The site on Tll1059 protein, from Cyanophyceae, poses a problem of mixed chemistry. Leucines and aromatic rings form a long greasy surface, with arginines and glutamates scattered along it. A binder has to cover the hydrocarbon without stranding those charges, and ours is a 69-residue minibinder that meets the site with two helices. The complexes are models, and every binding outcome is predicted from them rather than measured.

Target sequence: MVSSPSPLTSTDLNALAERIRMAAAQANGNVHDLLALLRLLEQLHREICDNQFQAALPTNRQALYKLLRDIETNGGWPYIPRKRLESFLGLVQEASDPHER

Starting binder: MSKEERKKILAELVQIKANLMLQSGETLYKIVEKYSGGDNKEKLKKDFESFAEEVIEEAKKEIKEILNQ

Backbone model:
Amino acid sequence: MVSSPSPLTSTDLNALAERIRMAAAQANGNVHDLLALLRLLEQLHREICDNQFQAALPTNRQALYKLLRDIETNGGWPYIPRKRLESFLGLVQEASDPHER
Amino acid sequence: MSKEERKKILAELVQIKANLMLQSGETLYKIVEKYSGGDNKEKLKKDFESFAEEVIEEAKKEIKEILNQ
Repeated sequence: MVSSPSPLTSTDLNALAERIRMAAAQANGNVHDLLALLRLLEQLHREICDNQFQAALPTNRQALYKLLRDIETNGGWPYIPRKRLESFLGLVQEASDPHER
Repeated sequence: MSKEERKKILAELVQIKANLMLQSGETLYKIVEKYSGGDNKEKLKKDFESFAEEVIEEAKKEIKEILNQ
């Protein structure tokens, strides 16, 4: 079994989160600095969505559905209400070829 | 900070939140669209458009309220 080349550990994510929280705390009371941080996070979210995440997706339906279901179970899709995510996943499961039902 | 500047910053926060929701929803839609077919592709498109319209309409309402204070 081949895992991703350099797994991003929970320790790595926690360190990154702490760094970002420290930056927000240093900007406490300065709305322009806080806004700049929010803009940066928005930009990074788009870059990762458009590049690394898209490239890492499984290429078959069954693996994709399992991945999306695992995401739903483990915190949901960022910025998407759980109810809306469930609707999308229901349509993916129903997206079997009608001729092959 | 001026009253007008404060309103612009608050409105931008609403816009940033809406943008993140739209980016995330668009990413999800592009993924599921790639692996959907037939009638379900159209249903997925309509569901995404409904989501996007709700996000945009709510953001417009919030921004209008902020700018009219």

## Candidate 1: positions 24 and 44

Threonine in place of Ser24 and phenylalanine in place of Leu44, compared with the starting binder, produce looser predicted binding. Ser24 hydrogen-bonds to the target's Trp77 and the backbone of Pro78, while Leu44 rests against its Phe88 and Leu91. The mutant cannot be placed reliably, so there are no new contacts to interpret. The start remains the working design.

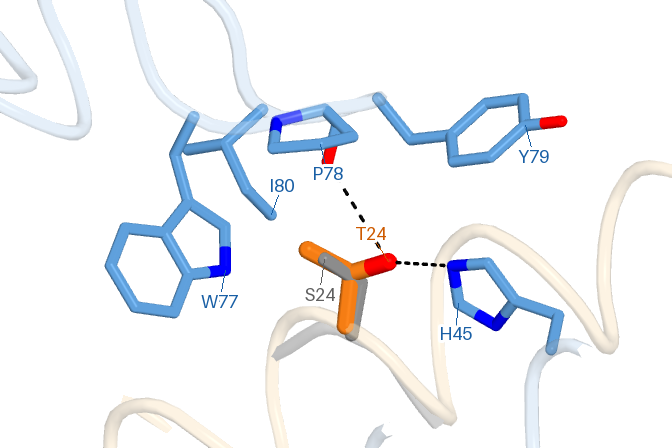
Threonine (orange) in place of Ser24 (gray), with the target's Trp77, Pro78 and nearby residues in blue. Dashes in these pictures mark polar contacts in a single prediction; the discussion ignores those that don't recur across predictions.

## Candidate 2: positions 25 and 43

For methionine in place of Gly25 and leucine in place of Lys43, the prediction is that binding holds steady. Methionine reaches the target's Ile80 and Phe88, and leucine meets its Leu91 as lysine does. However, the binder's Ser24 loses a hydrogen bond to Trp77, perhaps offsetting the added packing. Neither mutation is kept.

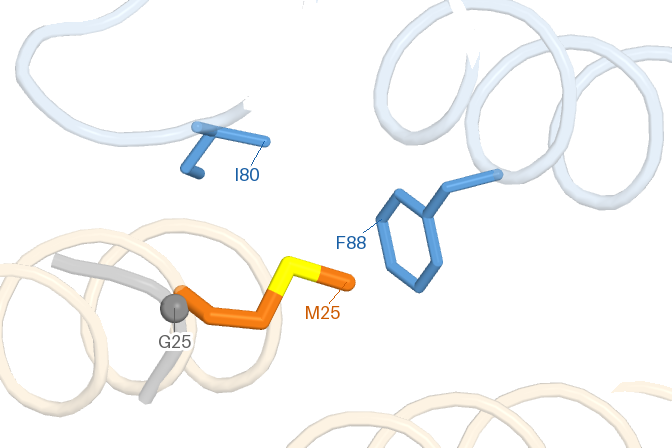
Methionine in place of Gly25, with the target's Ile80 and Phe88.

## Candidate 3: positions 27 and 35

Relative to the working design, serine in place of Thr27 and alanine in place of Tyr35 make the predicted interaction stronger. Serine keeps the target's Cys49 but leaves Trp77. Alanine gives up tyrosine's packing against the target's Arg61, yet retains the backbone hydrogen bond to it and the Leu64 contact. Smaller side chains may let the helix settle better, since the binder's Leu28 now reaches Ile80. Both mutations carry forward.

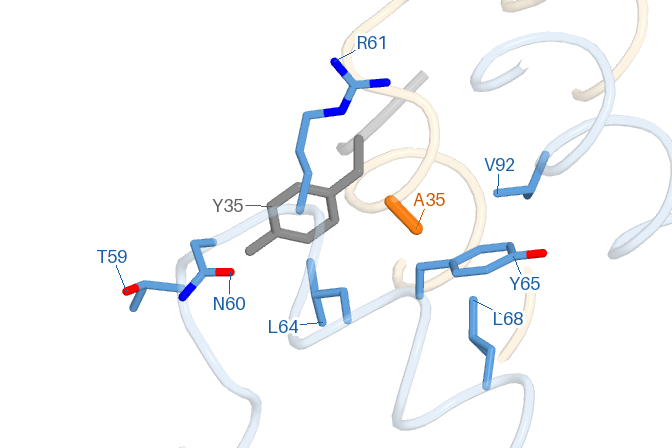
Alanine in place of Tyr35, near the target's Arg61 and Leu64.

## Candidate 4: positions 27 and 39

Threonine in place of Ser27 and lysine in place of Asp39 produce equivalent modelled binding, and the working design stands. Threonine regains the target's Trp77 and adds Phe53, while lysine touches its Ala95 just as aspartate does. This reversal hints that Ala35 drives the previous gain, although the accompanying lysine clouds the comparison.

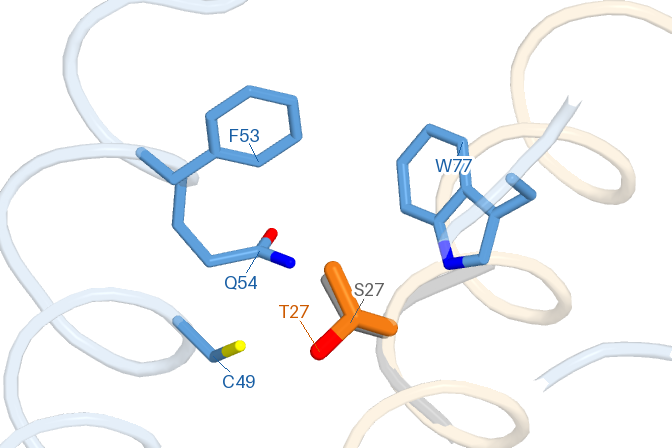
Threonine in place of Ser27, with the target's Cys49, Phe53 and Trp77.

## Candidate 5: positions 24 and 50

With phenylalanine in place of Ser24 and glycine in place of Ser50, predicted binding stays about level. The ring forfeits serine's side-chain hydrogen bonds but lies against the target's His45, Trp77, Pro78 and Tyr79, and the backbone bond to Trp77 survives. Glycine loses a hydrogen bond to the target's Arg84. Aromatic packing may compensate for the polar losses, but the pair is not adopted.

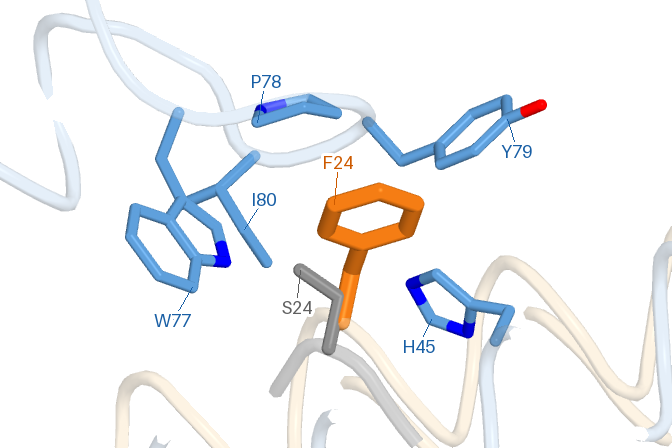
Phenylalanine in place of Ser24, among the target's His45, Trp77, Pro78 and Tyr79.

## Candidate 6: positions 16 and 44

Histidine in place of both Ile16 and Leu44 makes the computed interaction weaker than the working design's. His16 adds a hydrogen bond to the target's Glu42 and reaches Leu38, and His44 still meets its Leu91. Meanwhile, the binder's Asn40 loses its hydrogen bonds to Leu91 and Glu94. Burying polar rings may cost more than the new bond repays, and both are dropped.

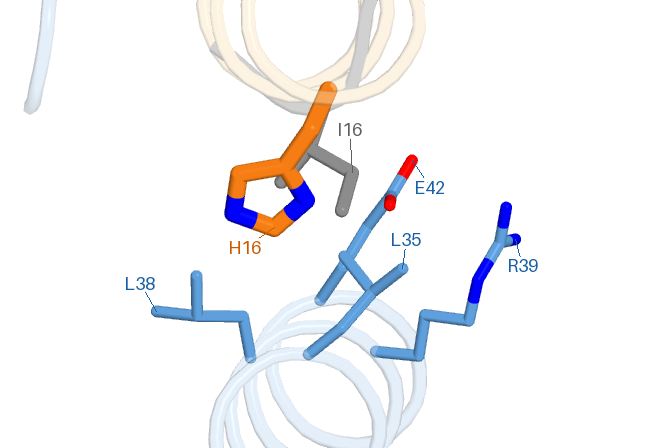
Histidine in place of Ile16, near the target's Leu38 and Glu42.

## Candidate 7: positions 23 and 34

Threonine in place of Gln23 and arginine in place of Lys34 produce tighter predicted binding. Glutamine hydrogen-bonds to the target's His45 and the backbone of Arg46; the compact threonine instead nestles against both and against Cys49. Arginine exchanges lysine's packing on the target's Leu64 for glancing contacts around Leu57 and Pro58. Threonine's fit is a plausible explanation, though the two effects cannot be separated. Both join the working design.

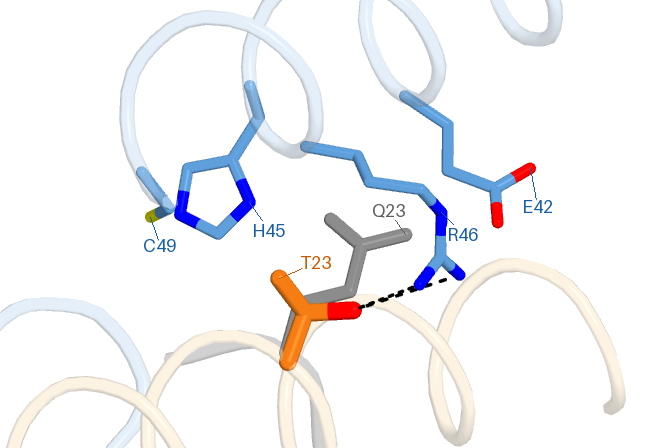
Threonine in place of Gln23, with the target's His45, Arg46 and Cys49.

## Candidate 8: positions 1 and 12

The takeaway for arginine in place of Met1 and tyrosine in place of Glu12 is that predicted binding deteriorates sharply. Methionine only grazes the target's His32, and arginine finds no stable partner. Tyrosine preserves contact with the target's Leu35 but cannot replace glutamate's salt bridge to Arg39. That lost charge pairing is the likelier cause, and the pair is discarded.

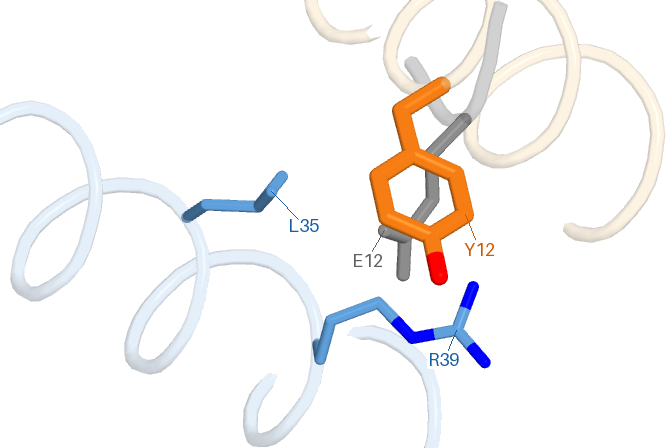
Tyrosine in place of Glu12, beside the target's Leu35 and Arg39.

## Candidate 9: positions 24 and 35

Against the working design, isoleucine in place of Ser24 and valine in place of Ala35 make the modelled interaction much weaker, so neither stays. Isoleucine contacts the target's Trp77 and Pro78 but loses all of serine's hydrogen bonds, even the backbone one that phenylalanine preserves. Like threonine, it branches at the beta carbon, which may suit this spot poorly. Valine adds contact with the target's Val92, but its extra bulk could also contribute.

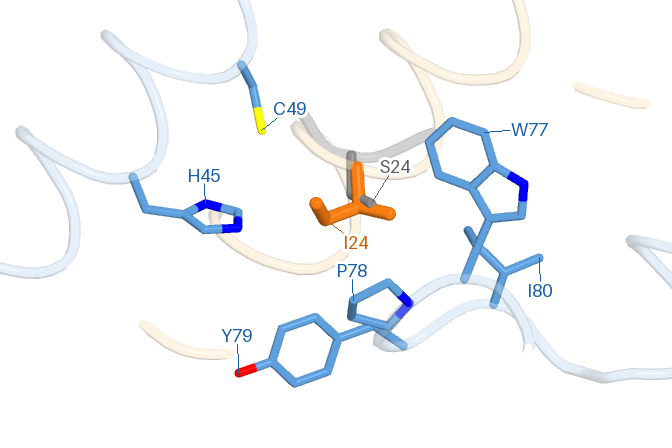
Isoleucine in place of Ser24, near the target's His45, Trp77, Pro78 and Ile80.

## Candidate 10: positions 20 and 43

Isoleucine in place of Leu20 and glycine in place of Lys43 give roughly equivalent predicted binding. Isoleucine holds the target's Glu42 and Tyr79 but lets go of His45. Glycine scarcely reaches its Leu91, and the binder's Asn40 again loses its hydrogen bonds. These contacts appear dispensable here, which also makes Asn40 a doubtful explanation for candidate 6. The working design is unchanged.

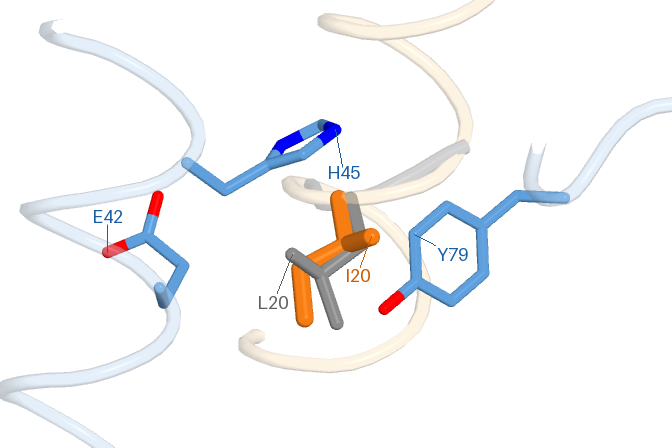
Isoleucine in place of Leu20, with the target's Glu42, His45 and Tyr79.

## Candidate 11: positions 31 and 39

For valine in place of Ile31 and glutamate in place of Asp39, computed binding improves, and both carry forward. Valine releases the target's Phe53 while staying against Leu57, Leu68 and Trp77. Glutamate keeps aspartate's contact with its Ala95. The binder's Ser27 gains a hydrogen bond to Gln54, and its Met21 reaches Tyr79, so the trimmed side chain may allow better seating.

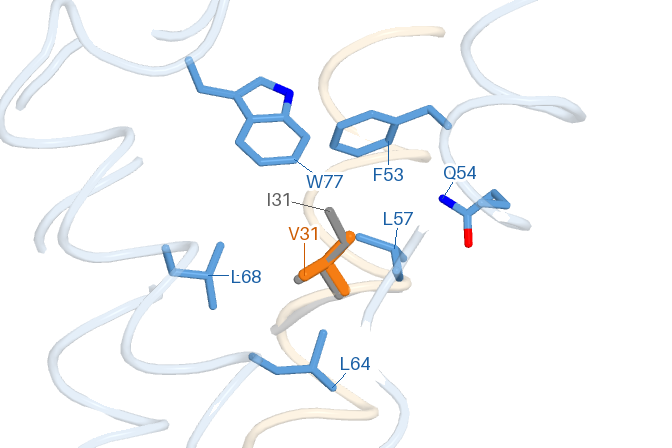
Valine in place of Ile31, among the target's Phe53, Leu57, Leu68 and Trp77.

## Candidate 12: positions 13 and 16

Phenylalanine in place of Leu13 and glutamine in place of Ile16 make the predicted interaction far weaker, and are set aside. Phenylalanine presses against the target's Leu38, which leucine only brushes. Glutamine hydrogen-bonds to that residue's backbone but abandons isoleucine's contact with Glu42, as does the binder's Asn19. Together with the histidine result, this suggests that position 16 prefers hydrocarbon, although crowding by the new ring is also possible.

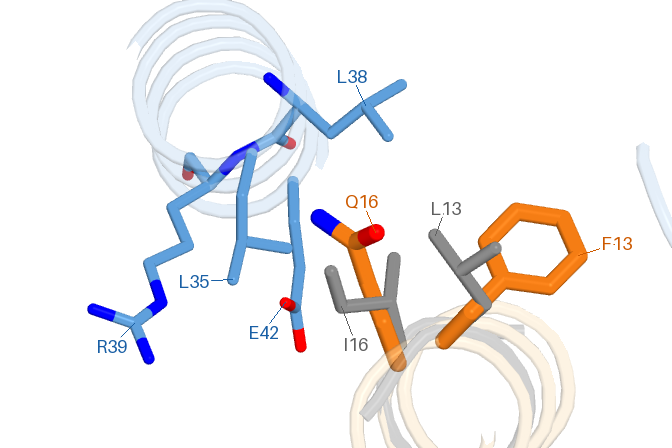
Glutamine in place of Ile16 and phenylalanine in place of Leu13, near the target's Leu38 and Glu42.

## Candidate 13: positions 27 and 29

Alanine in place of Ser27 and leucine in place of Tyr29 produce modelled binding comparable to the working design's, which stays. Alanine keeps the target's Cys49 and loses the hydrogen bond to Gln54, so that bond seems optional. Leucine, like tyrosine, only skims the target's Phe88.

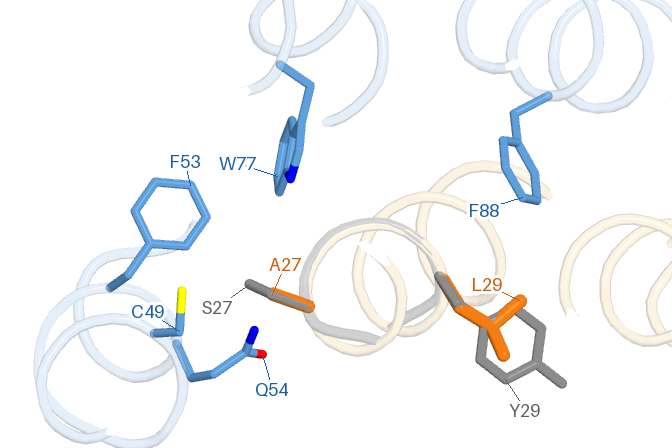
Alanine in place of Ser27 and leucine in place of Tyr29, with the target's Cys49, Gln54 and Phe88.

## Candidate 14: positions 25 and 47

With alanine in place of Gly25 and leucine in place of Asp47, predicted binding improves. Aspartate forms a salt bridge with the target's Arg84 and a hydrogen bond with Ser87; leucine surrenders both to lie against Ser87, Phe88 and Leu91. This patch probably suits hydrocarbon better than a carboxylate. Alanine, like glycine, hardly meets the target's Ile80, but may help by stabilizing the helix. Both enter the working design.

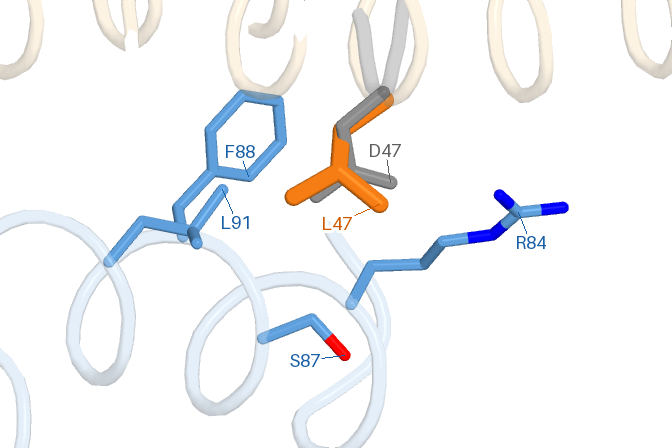
Leucine in place of Asp47, with the target's Arg84, Ser87, Phe88 and Leu91.

## Candidate 15: positions 32 and 45

Serine in place of Val32 and leucine in place of Lys45 make the computed interaction neither stronger nor weaker. Serine retains only a light touch on the target's Leu68, Phe88 and Val92, all of which valine covers. Position 45 has no lasting target contact either way. The contacts do not explain why the lost packing costs so little, and neither mutation is retained.

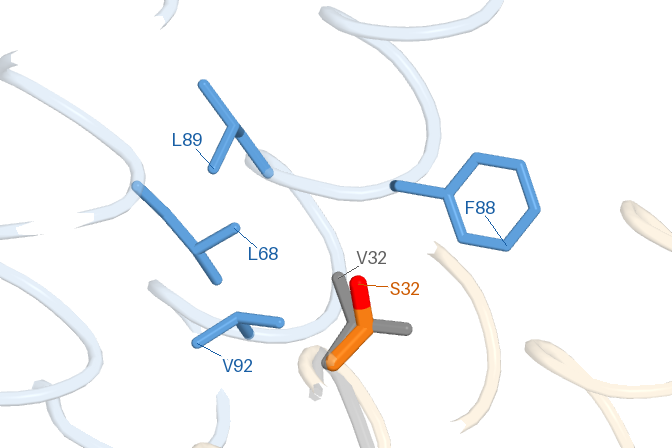
Serine in place of Val32, near the target's Leu68, Phe88 and Val92.

## Candidate 16: positions 12 and 28

Aspartate in place of Glu12 and isoleucine in place of Leu28 produce looser predicted binding, and are not kept. Aspartate preserves the salt bridge to the target's Arg39. Isoleucine holds its Trp77 and Phe88 but loses Ile80 and Leu85, and the binder's Ser24 loses a hydrogen bond to Trp77. Leucine's shape therefore seems to matter, though the shorter acid may contribute.

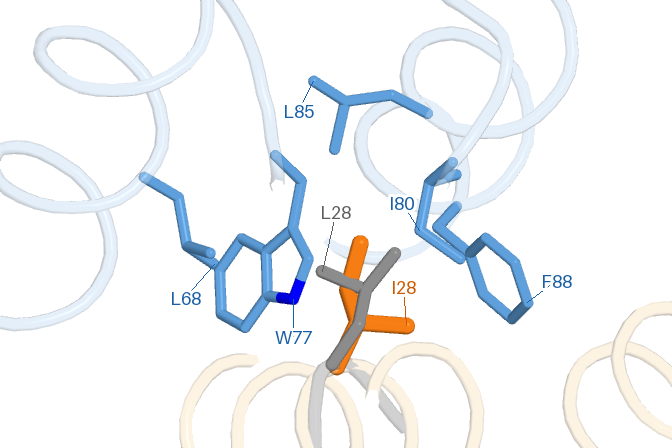
Isoleucine in place of Leu28, among the target's Trp77, Ile80, Leu85 and Phe88.

## What the target asks of a binder

The best design overall is candidate 14, predicted to bind far better than the start, with a confidently modelled interface. It carries Thr23, Ala25, Ser27, Val31, Arg34, Ala35, Glu39 and Leu47.

Final binder: MSKEERKKILAELVQIKANLMLTSAESLYKVVERASGGENKEKLKKLFESFAEEVIEEAKKEIKEILNQ

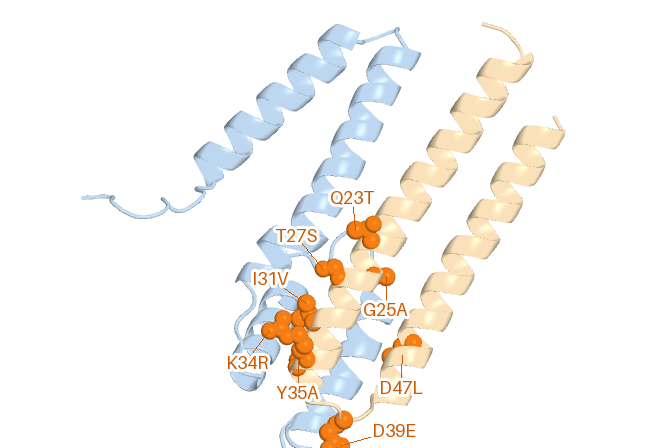
The final complex, with the target pale blue, the binder pale orange and side chains that differ from the start as orange spheres.

Because the mutations come in pairs, preferences at single positions remain inferences. Along the binder's first helix, the predictions favor glutamate at 12 facing the target's Arg39, isoleucine at 16 against its Glu42, and serine at 24 bonding to its Trp77 and Pro78. They favor leucine at 28, reaching the target's Trp77, Ile80, Leu85 and Phe88, and compact side chains at 23, 31 and 35. On the second helix, they favor leucines at 44 and 47 over the target's Phe88 and Leu91, while the binder's Ser50 and Glu54 supply polar partners for Arg84. Binder positions 27, 32 and 43 appear forgiving.

The predictions argue against losing the acid at 12, polar replacements at 16, beta branching at 24 or 28, and rings at 44. Above all, they favor side chains that fit the space available, since an added contact or hydrogen bond often brings no computed gain.